Target, a DUF4326 domain-containing protein from Actinomycetes: MTGEARTPRRVRVTWRHKGGRQPSGVVYVGRPTRWGNPYPVQTYGLNEALRRFREHLRARPDLVADAREVLTGYDLACYCPEGQPCHADEWLTLLNTSQVG
Starting antibody Fv, numbered sequentially along each chain: VH: QVQLVQSGAEVKETGESLNISCKVSGNSNPFFFISWVRQMPGNGLEWMGRIMPLDSYANYRPSFQGHVTISADKSTSTAYLQWRSLKASDTAMYYCARMPLYVEEDDDDDDDFDIWGQGTMVTVSS VL: EIVMTQSPLTLPVTPGAPASISCRSSQSDLDDYESLRLDWYLQKPGQSPQLLIYLISERDSGVPDRFSGSGSGTDFTLKISRVEAEDVGVYYCMQNGEHVDFGQGTRLEIK

Predicted starting complex, target first:
């Protein structure tokens, strides 16, 4: 228990900085990580890409279990424009809710 | 300072197994990728695949899928490239490289470079 | 997987002369939210590859300003305004996305 718990949030990132350290408390969840949406918005459009991503998560309880171990408690970084729904929101919804399987 | 140190050169025969390693030192952040890159004699660079040691998830160029295994031990920050049965065509220089995720950071970060290992020469005789 | 095609494959240059290396990708768009992650590497004889240019046109720390990158869409160029002896080696363009894809390499040689 920390004295100041906060809800993890989505963080937008760019490729302007070269490699090396990521900031503490932030994990990148876009492609090519295993947490990325395998359905590109360019190909499917935003709504369909997200619908397919939700199905992907439902079909992969093993992936979700691994994500709970690795990602819980971290802010999730992606390239998605602020204000645009993205797959990181789906991860945050899953990881930030109470422990209902 | 981040360094990638690879295991030493190998001279093997066709059919033997091999495991070569890439140890990452000086890196405190567990969220990084290690790629393996092959360079056959007199040829260019070929990306073979990558792994994030934290979750041990590897993805491969399709032509290498099933021919090699990429793995990691997150407790030692070490990535591995493994063959069950070497072929003469596996004779090559093998590099590991940290190709980290780019996030917005201050300009005073010392990690401005992708970091490459020194290479591991593998020679497989028939 | 993206095919990266470099030209020329061998580039003999007189010292002090300019050099230009072309890289063409088989696809113009890698991500709905990000520019093409196109980098240039130099591998000097007997050494590991080293980063020169990232994100098409950004010089890596310590890279001389005689190196410049440009391009858009599927067509990218590395230029050296005045070639020096230490520039000898093989130059690769590289795209980083779902897979990492290198060009075939361009061997820069001094005439």
């Amino acid at each position: 228990m920390t004295g100041e718990a906060r809800t993890p949030r989505r963080v937008r990132v760019t490729w302007r900085h070269k490699g090396g350290r990521q900031p503490s408390g932030v994990v990148y969840v876009g492609r090519p990580t295993r947490w990325g949406n395998p359905y590109p918005v360019q190909t499917y459009g935003l709504n369909e890409a997200l619908r397919r991503f939700r199905e992907h998560l439902r079909a992969r309880p093993d992936l979700v279990a691994d994500a709970r171990e690795v990602l819980t408690g971290y802010d999730l970084a992606c390239y998605c424009p602020e204000g645009q729904p993205c797959h990181a929101d789906e991860w945050l919804t899953l990881l930030n809710t109470s422990q209902v399987g | 300072q981040v360094q990638l140190v690879q295991s030493g050169a190998e001279v093997k025969e066709t059919g033997e197994s091999l495991n070569i390693s890439c140890k990452v030192s000086g890196n405190s952040n567990p969220f990084f990728f290690i790629s393996w890159v092959r360079q056959m004699p007199g040829n260019g660079l070929e990306w073979m695949g990558r792994i994030m040691p934290l979750d041990s998830y590897a993805n491969y160029r399709p032509s290498f899928q099933g021919h090699v295994t990429i793995s990691a031990d997150k407790s030692t920050s070490t990535a591995y490239l493994q063959w069950r049965s070497l072929k003469a065509s596996d004779t090559a220089m093998y590099y590991c490289a940290r190709m980290p995720l780019y996030v917005e950071e201050d300009d005073d970060d010392d990690d401005d470079f992708d970091i490459w290992g020194q290479g591991t020469m593998v020679t497989v005789s028939s | 997987e993206i095919v990266m095609t470099q030209s020329p494959l061998t580039l003999p240059v007189t010292p002090g002369a300019p050099a230009s290396i072309s890289c063409r990708s088989s696809q113009s768009d890698l991500d709905d939210y990000e520019s093409l992650r196109l980098d240039w590497y130099l591998q000097k004889p007997g050494q590991s590859p080293q980063l020169l240019i990232y994100l098409i046109s950004e010089r890596d720390s310590g890279v001389p300003d005689r190196f410049s990158g440009s391009g858009s869409g599927t067509d990218f160029t590395l230029k050296i305004s005045r070639v020096e002896a230490e520039d000898v080696g093989v130059y690769y363009c590289m795209q980083n996305g779902e897979h990492v894809d290198f060009g075939q390499g361009t061997r820069l040689e001094i005439k």

Every structure and every effect on binding described here was computed, with the effects read from a structure prediction model's scoring of the interface; nothing was measured.

## Heavy-chain D111->H with light-chain D32->M

The first mutant changes one residue in CDR-H3 and one in CDR-L1. It is on a par with the reference, the starting design, by the score, and is not carried forward. Heavy-chain D111 only grazes the target's K18 and R21, and H111 grazes G20 instead. Light-chain D32 has more to lose: its side chain hydrogen-bonds to the backbone of the target's V41 and packs against that residue, while M32 keeps no steady contact. Methionine cannot replace an acid's hydrogen bond, yet the contacts do not explain why losing it costs so little.

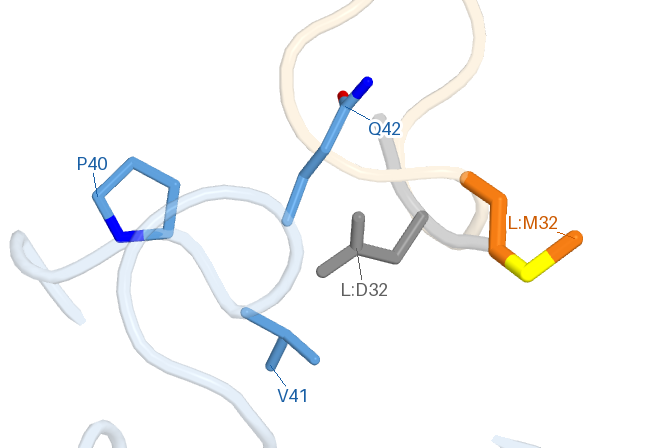
Light-chain D32->M near target residues P40, V41 and Q42, with the old side chain gray, the new one orange and the target blue. The close-ups each come from a single predicted structure, whose polar contacts are dashed; the discussion ignores those that don't recur across predictions.

## Heavy-chain D55->N with light-chain D29->Y

This mutant pairs a mutation in CDR-H2 with one in CDR-L1. By the score it is far inferior to the reference, which stays the starting design. Heavy-chain D55 lightly touches the target's R34, W35 and V70, and light-chain D29 packs against Q42. The model cannot place the mutant reliably, so there are no new contacts to compare. Asparagine is close to aspartate in size but uncharged, so a lost attraction to R34 may contribute. The light-chain mutation could equally be responsible.

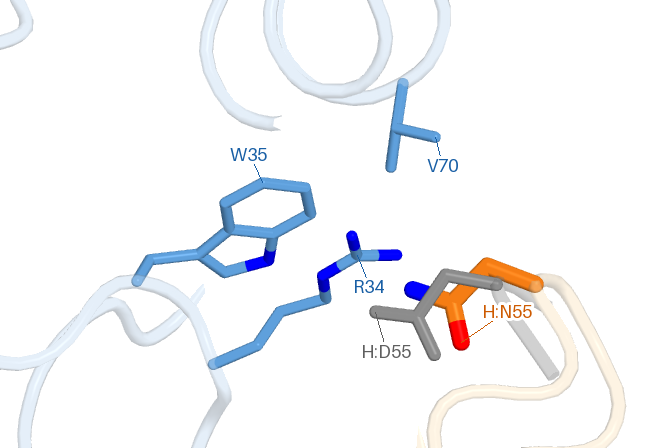
Heavy-chain D55->N, laid onto the reference's pose, near target residues R34, W35 and V70.

## Heavy-chain Y102->G with heavy-chain D106->E

Both mutations fall in CDR-H3. The mutant scores level with the reference, and the starting design is kept. Y102 packs its ring against the target's W15; G102, with no side chain, only brushes V13, G20, Q22 and Y79. D106 has no steady contact, whereas the longer E106 packs against R21 and P23. Heavy-chain F31 also gains packing on V70, while light-chain D60 loses its salt bridge with K18. The new contacts may offset the lost ones.

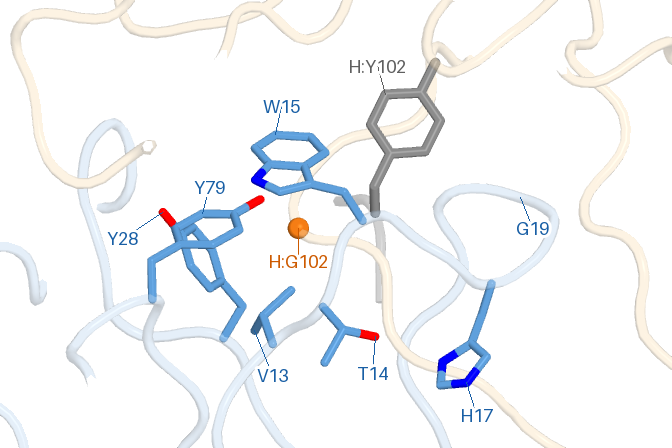
Heavy-chain Y102->G near target residues V13, W15, Y28 and Y79.

## Heavy-chain R50->Y with light-chain L55->F

Here one mutation is in CDR-H2 and the other in CDR-L2. The mutant is inferior to the reference by the score, so neither mutation is kept. In the starting design, heavy-chain R50 packs against the target's P32, and light-chain L55 against W15. Both replacements are aromatic, and the model gives no trustworthy placement for either. Perhaps the bulkier ring at light-chain position 55 fits poorly, but the two mutations cannot be separated.

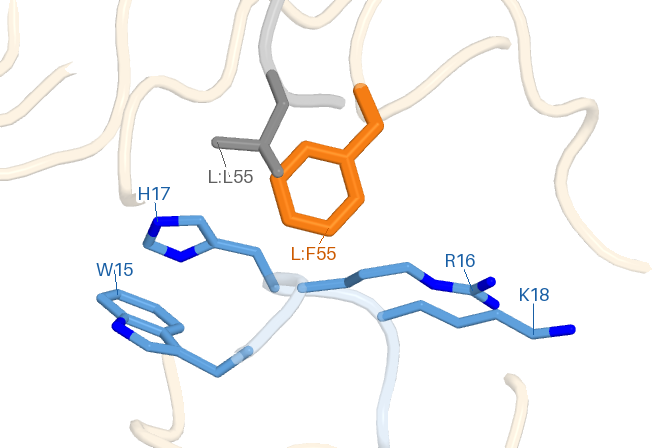
Light-chain L55->F near target residues W15, R16, H17 and K18.

## Heavy-chain D107->E with light-chain S61->R

This mutant lengthens an acid in CDR-H3 and puts a positive charge in CDR-L2. The score hardly distinguishes it from the reference, which remains the starting design. Heavy-chain position 107 has no steady contact before or after. Light-chain S61 skims the target's K18, and R61 loses even that; the neighboring light-chain D60 also gives up its salt bridge with K18. Arginine and lysine are both positively charged, so repulsion may have parted them.

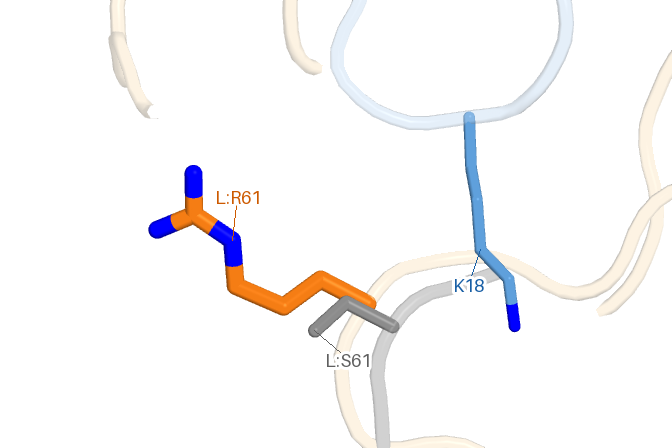
Light-chain S61->R near target residue K18.

## Heavy-chain F31->Y with heavy-chain P100->M

The mutations sit in CDR-H1 and CDR-H3. By the score, this mutant and the reference are about equal, and the starting design stands. F31 packs against the target's Q22, V27 and Y74. Y31 stays in the same area, but its touches on Q22, V27, V70 and Y74 are slight. At position 100, methionine packs against G19 just as proline does. Tyrosine keeps the aromatic ring, which may be why the swap is tolerated, even with light-chain D60's salt bridge to K18 gone.

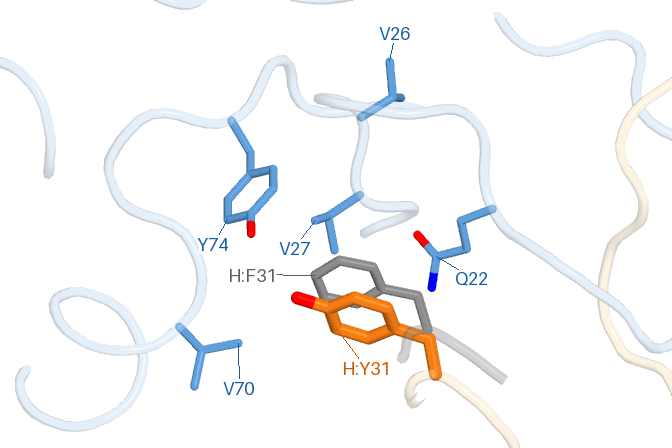
Heavy-chain F31->Y near target residues Q22, V26, V27, V70 and Y74.

## Heavy-chain D111->S with light-chain R37->H

One mutation lies in CDR-H3, the other in CDR-L1. The outcome is a tie by the score, and the reference is unchanged. S111 still grazes the target's R21 but no longer K18. Light-chain R37 packs against W15, while H37 only skims Y79. Elsewhere, heavy-chain E104 gains packing on P23 and heavy-chain D109 forms a salt bridge with R21, as heavy-chain L101 lets go of Y28 and light-chain L55 of W15. These gains and losses may roughly cancel.

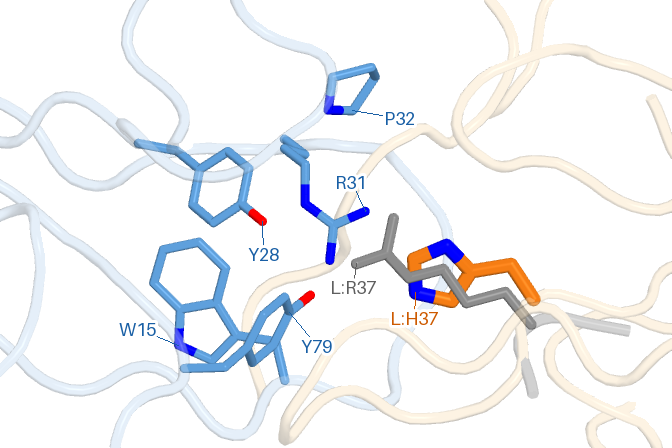
Light-chain R37->H near target residues W15, Y28, R31, P32 and Y79.

## Heavy-chain D55->E with heavy-chain Y57->W

Both mutations are in CDR-H2, and both enlarge a side chain. The mutant is inferior by the score, leaving the starting design as the reference. D55 lightly touches the target's R34, W35 and V70, and Y57 packs against R34. The new side chains have no dependable placement. Glutamate keeps aspartate's charge, so charge alone cannot explain this result; extra size at one or both positions may be the problem.

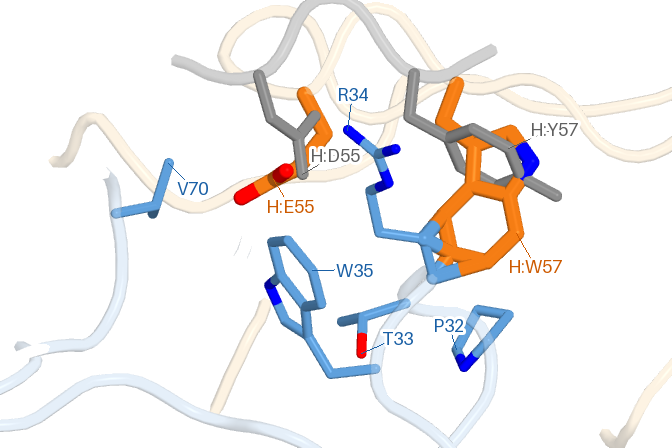
Heavy-chain D55->E and Y57->W near target residues P32, T33, R34, W35 and V70.

## Heavy-chain F31->L with heavy-chain D55->T

This mutant joins a CDR-H1 mutation to one in CDR-H2. It falls below the reference by the score and is set aside. F31 packs against the target's Q22, V27 and Y74, and D55 grazes R34, W35 and V70. The model settles on no reliable pose. Leucine loses the aromatic ring and threonine the negative charge; either loss may matter, and this mutant cannot say which.

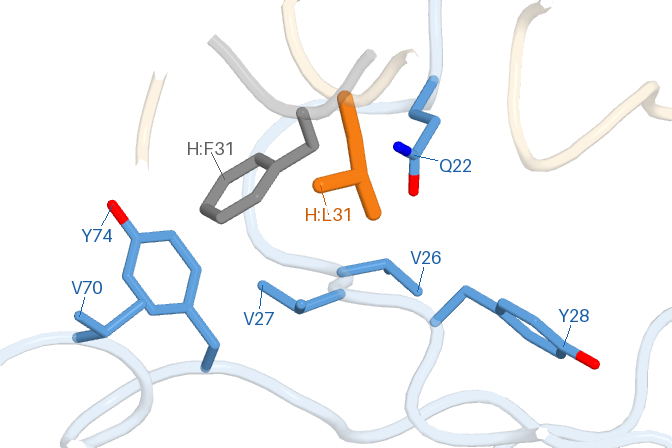
Heavy-chain F31->L, laid onto the reference's pose, near target residues Q22, V27, Y28, V70 and Y74.

## Heavy-chain V103->H with light-chain R37->H

A CDR-H3 mutation joins one in CDR-L1. The score shows no real change, and the starting design remains the reference. Heavy-chain V103 lightly touches the target's T14, H17, R21 and P23, while H103 packs against W15. Light-chain R37 trades W15 for Y79. Light-chain Y33 shifts its packing from Y79 to Q84, and heavy-chain F33 loses P32. Histidine's aromatic ring suits W15 and Y79, which may balance what is lost.

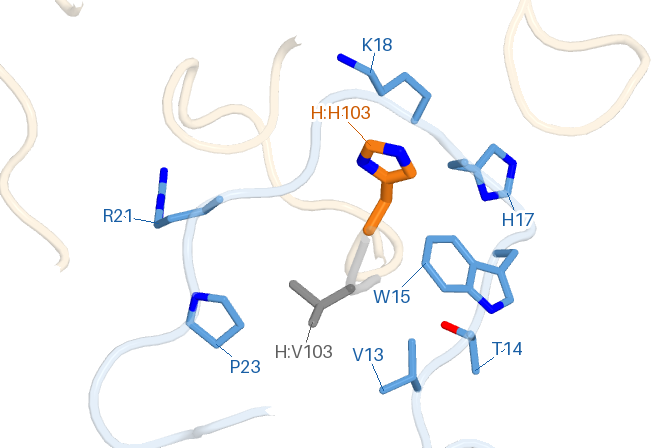
Heavy-chain V103->H near target residues V13, T14, W15, H17 and R21.

## Heavy-chain D55->T with heavy-chain D109->W

The mutations are in CDR-H2 and CDR-H3. By the score the mutant is inferior, and the reference does not change. D55 makes its light contacts with the target's R34, W35 and V70; D109 has no steady contact. Neither new residue is placed with confidence. Threonine has no charge to offer R34, which may hurt, though a large tryptophan at position 109 might also disturb the loop.

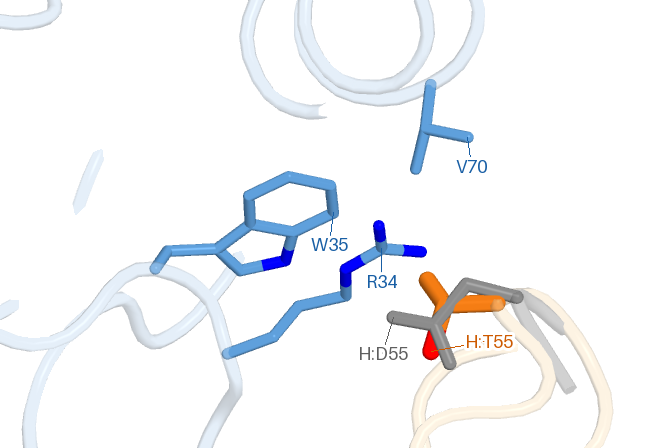
Heavy-chain D55->T near target residues R34, W35 and V70.

## Heavy-chain Y102->I with heavy-chain F113->S

Both mutations belong to CDR-H3. This mutant is superior by the score and becomes the new reference, carrying both mutations forward. Y102 packs against the target's W15, whereas I102 packs against Y28 and Y79. F113 has no steady contact, and S113 only grazes G19. Heavy-chain E104 gains a backbone-to-backbone hydrogen bond with R16, and light-chain D31 a salt bridge with R31, while heavy-chain L101 loses Y28. A smaller greasy side chain at 102 may fit better, but the gain belongs to the pair.

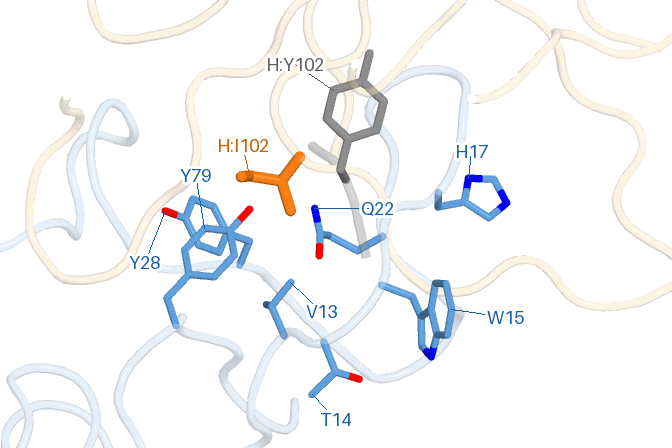
Heavy-chain Y102->I near target residues V13, W15, Q22, Y28 and Y79.

## Heavy-chain D106->R with light-chain D60->E

This mutant reverses a charge in CDR-H3 and lengthens an acid in CDR-L2. It matches the reference by the score, so the reference still differs from the start only by heavy-chain I102 and S113. D106 and light-chain D60 both skim the target's K18, and neither replacement touches it steadily. Heavy-chain I102 loses Y79, and light-chain R37 gains W15. With contacts this faint to begin with, there may be little to lose.

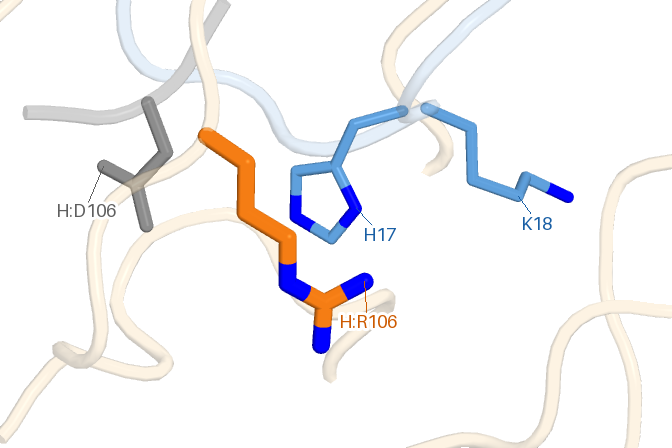
Heavy-chain D106->R near target residues H17 and K18.

## Heavy-chain F31->N with light-chain D31->H

The mutations fall in CDR-H1 and CDR-L1. The mutant is far superior by the score; both are carried forward. Heavy-chain F31 packs against the target's V27, V70 and Y74. N31 instead uses its side chain to hydrogen-bond to the backbone of V26 and Y28, and packs against V27 and Y28. Light-chain D31 gives up a salt bridge with R31, and H31 merely grazes R31 and Q42. The whole pose shifts, with heavy-chain F33 now packing on P32 and L54 on V27. Asparagine's polar side chain can make bonds that phenylalanine's cannot, a likely contributor, though the light-chain mutation came with it.

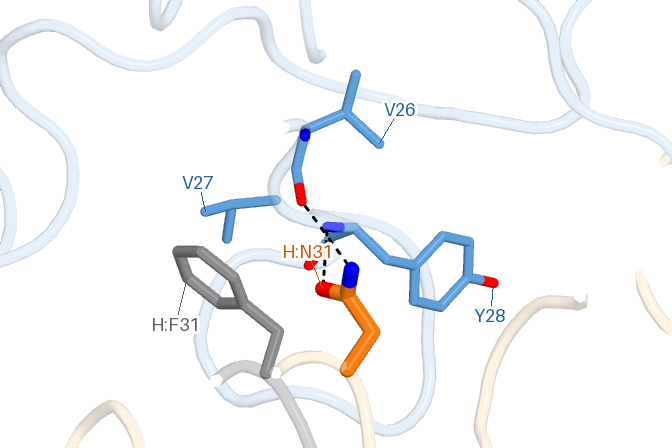
Heavy-chain F31->N near target residues V26, V27 and Y28, with the old binder laid onto the new pose.

## Light-chain D32->S with light-chain Y54->F

One mutation is in CDR-L1 and the other in the framework. The mutant comes out even with the reference, which keeps heavy-chain N31, I102 and S113 and light-chain H31. D32 now forms a salt bridge with the target's R31, hydrogen-bonds through its side chain to the backbone of V41, and packs against P40 and V41. S32 only brushes R31. Y54 packs against K18, and F54 loses that contact. So much is given up that the contacts cannot account for the level score.

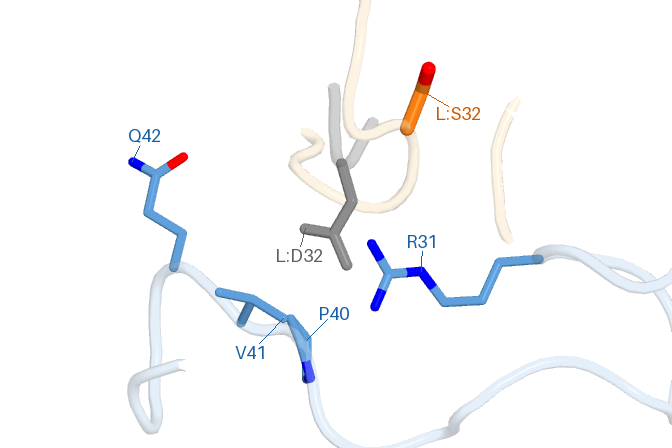
Light-chain D32->S near target residues R31, P40, V41 and Q42.

## Heavy-chain N31->M with heavy-chain P100->W

The mutations are in CDR-H1 and CDR-H3. By the score this mutant is far inferior, and the reference is kept. N31's side-chain hydrogen bonds to the backbone of the target's V26 and Y28 disappear. M31 packs against Q22, V27 and Y28, and its own backbone bonds to Q22. P100 has no steady contact, while W100 packs against W15. The pose shifts, and heavy-chain F33, D55 and L101 lose packing on P32, R34 and Y28. Methionine's nonpolar side chain cannot replace asparagine's bonds, which may explain part of the drop; the bulky tryptophan may explain the rest.

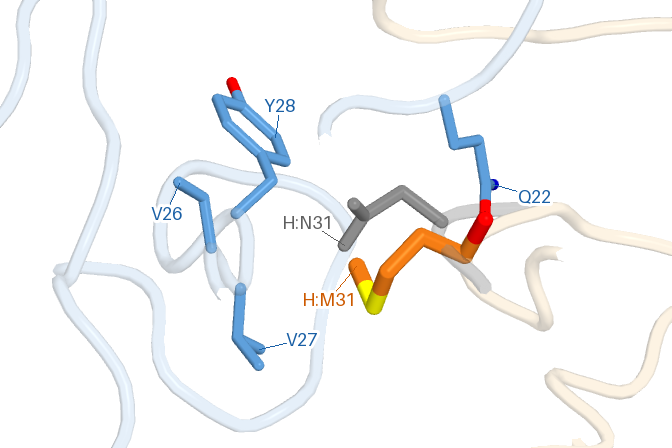
Heavy-chain N31->M near target residues Q22, V26, V27 and Y28.

## Heavy-chain L101->I with light-chain Y33->F

This mutant makes two conservative changes, in CDR-H3 and CDR-L1. The score puts it level with the reference, which does not change. I101 packs against the target's Y28 just as L101 does. Light-chain Y33 packs against V41, Y79, C80 and P81 and hydrogen-bonds to Q84; F33, lacking the hydroxyl, keeps only Y79. The pose shifts, and heavy-chain D114 gains a salt bridge with K18, which may help to compensate.

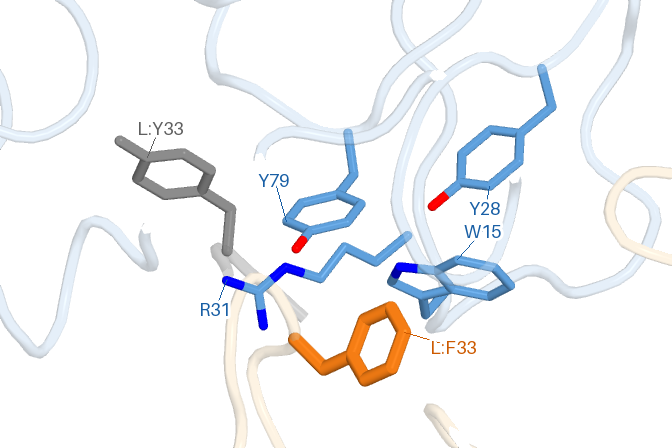
Light-chain Y33->F near target residues W15, Y28, R31 and Y79, with the old binder laid onto the new pose.

## Heavy-chain L54->F with heavy-chain D114->V

The mutations lie in CDR-H2 and CDR-H3. The mutant is superior to the reference by the score, and both are carried forward. L54 packs against the target's V27 and V70; F54 keeps both and adds Y74. Position 114 has no steady contact before or after. Heavy-chain L101 also gains T33, and E104 gains R21 and Q22. Phenylalanine's larger, aromatic surface probably suits this greasy patch, though the pair was not tested apart.

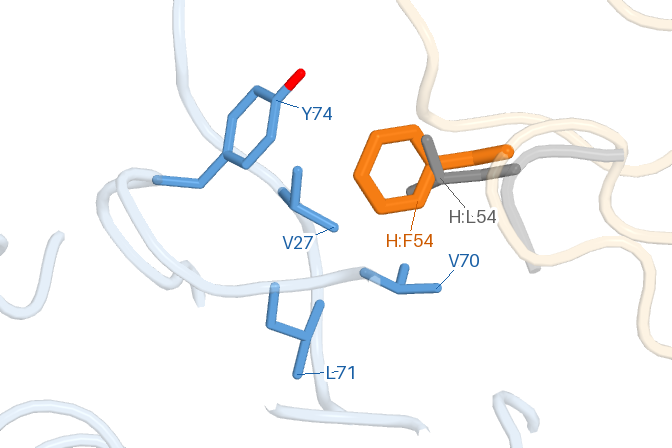
Heavy-chain L54->F near target residues V27, V70, L71 and Y74.

This last mutant is the best design overall, far superior to the start by the score. It carries heavy-chain N31, F54, I102, S113 and V114, and light-chain H31.

Final design: VH: QVQLVQSGAEVKETGESLNISCKVSGNSNPNFFISWVRQMPGNGLEWMGRIMPFDSYANYRPSFQGHVTISADKSTSTAYLQWRSLKASDTAMYYCARMPLIVEEDDDDDDDSVIWGQGTMVTVSS VL: EIVMTQSPLTLPVTPGAPASISCRSSQSDLHDYESLRLDWYLQKPGQSPQLLIYLISERDSGVPDRFSGSGSGTDFTLKISRVEAEDVGVYYCMQNGEHVDFGQGTRLEIK

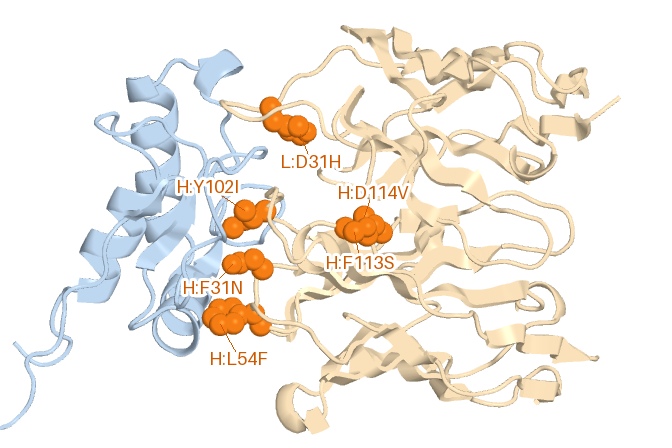
The whole final complex, with the target pale blue, the binder pale orange and the side chains that differ from the start shown as orange spheres.

## What this target wants from a binder

The predictions favor a polar heavy-chain residue 31 that can reach the backbone of the target's V26 and Y28. Asparagine arrived with a large gain and its replacement by methionine came with a large loss, though each had a partner mutation. Tyrosine in place of the original phenylalanine changed little.

Beside it, heavy-chain position 54 appears to want a large hydrophobic side chain against V27, V70 and Y74. At heavy-chain 102, isoleucine came with a gain, while glycine was merely tolerated; in the final model it packs against V13, Q22 and Y28. Both gains came in pairs.

Heavy-chain D55 is best left alone. Asparagine, glutamate and threonine all appeared in inferior mutants, always with a partner, which hints that both its charge and its short length matter. In the final model it hydrogen-bonds to W35. Caution also extends to heavy-chain R50 and Y57 and light-chain L55, which pack against P32, R34 and W15: aromatic replacements there came only in inferior mutants, but were never tested alone.

A visible contact is not proof of a contribution. Light-chain D32 bonds to R31 and to the backbone of V41 and Q42 in the final model, yet replacing it with methionine or serine left the score level. Light-chain Y33 and R37 also accepted changes, as did the acids at heavy-chain 106, 107 and 111, whose contacts are faint or absent. The predictions favor spending mutations on the V26 to Y28 strand and the neighboring V70 and Y74, while avoiding the loss of polar bonds at heavy-chain 31 and any change at heavy-chain 55.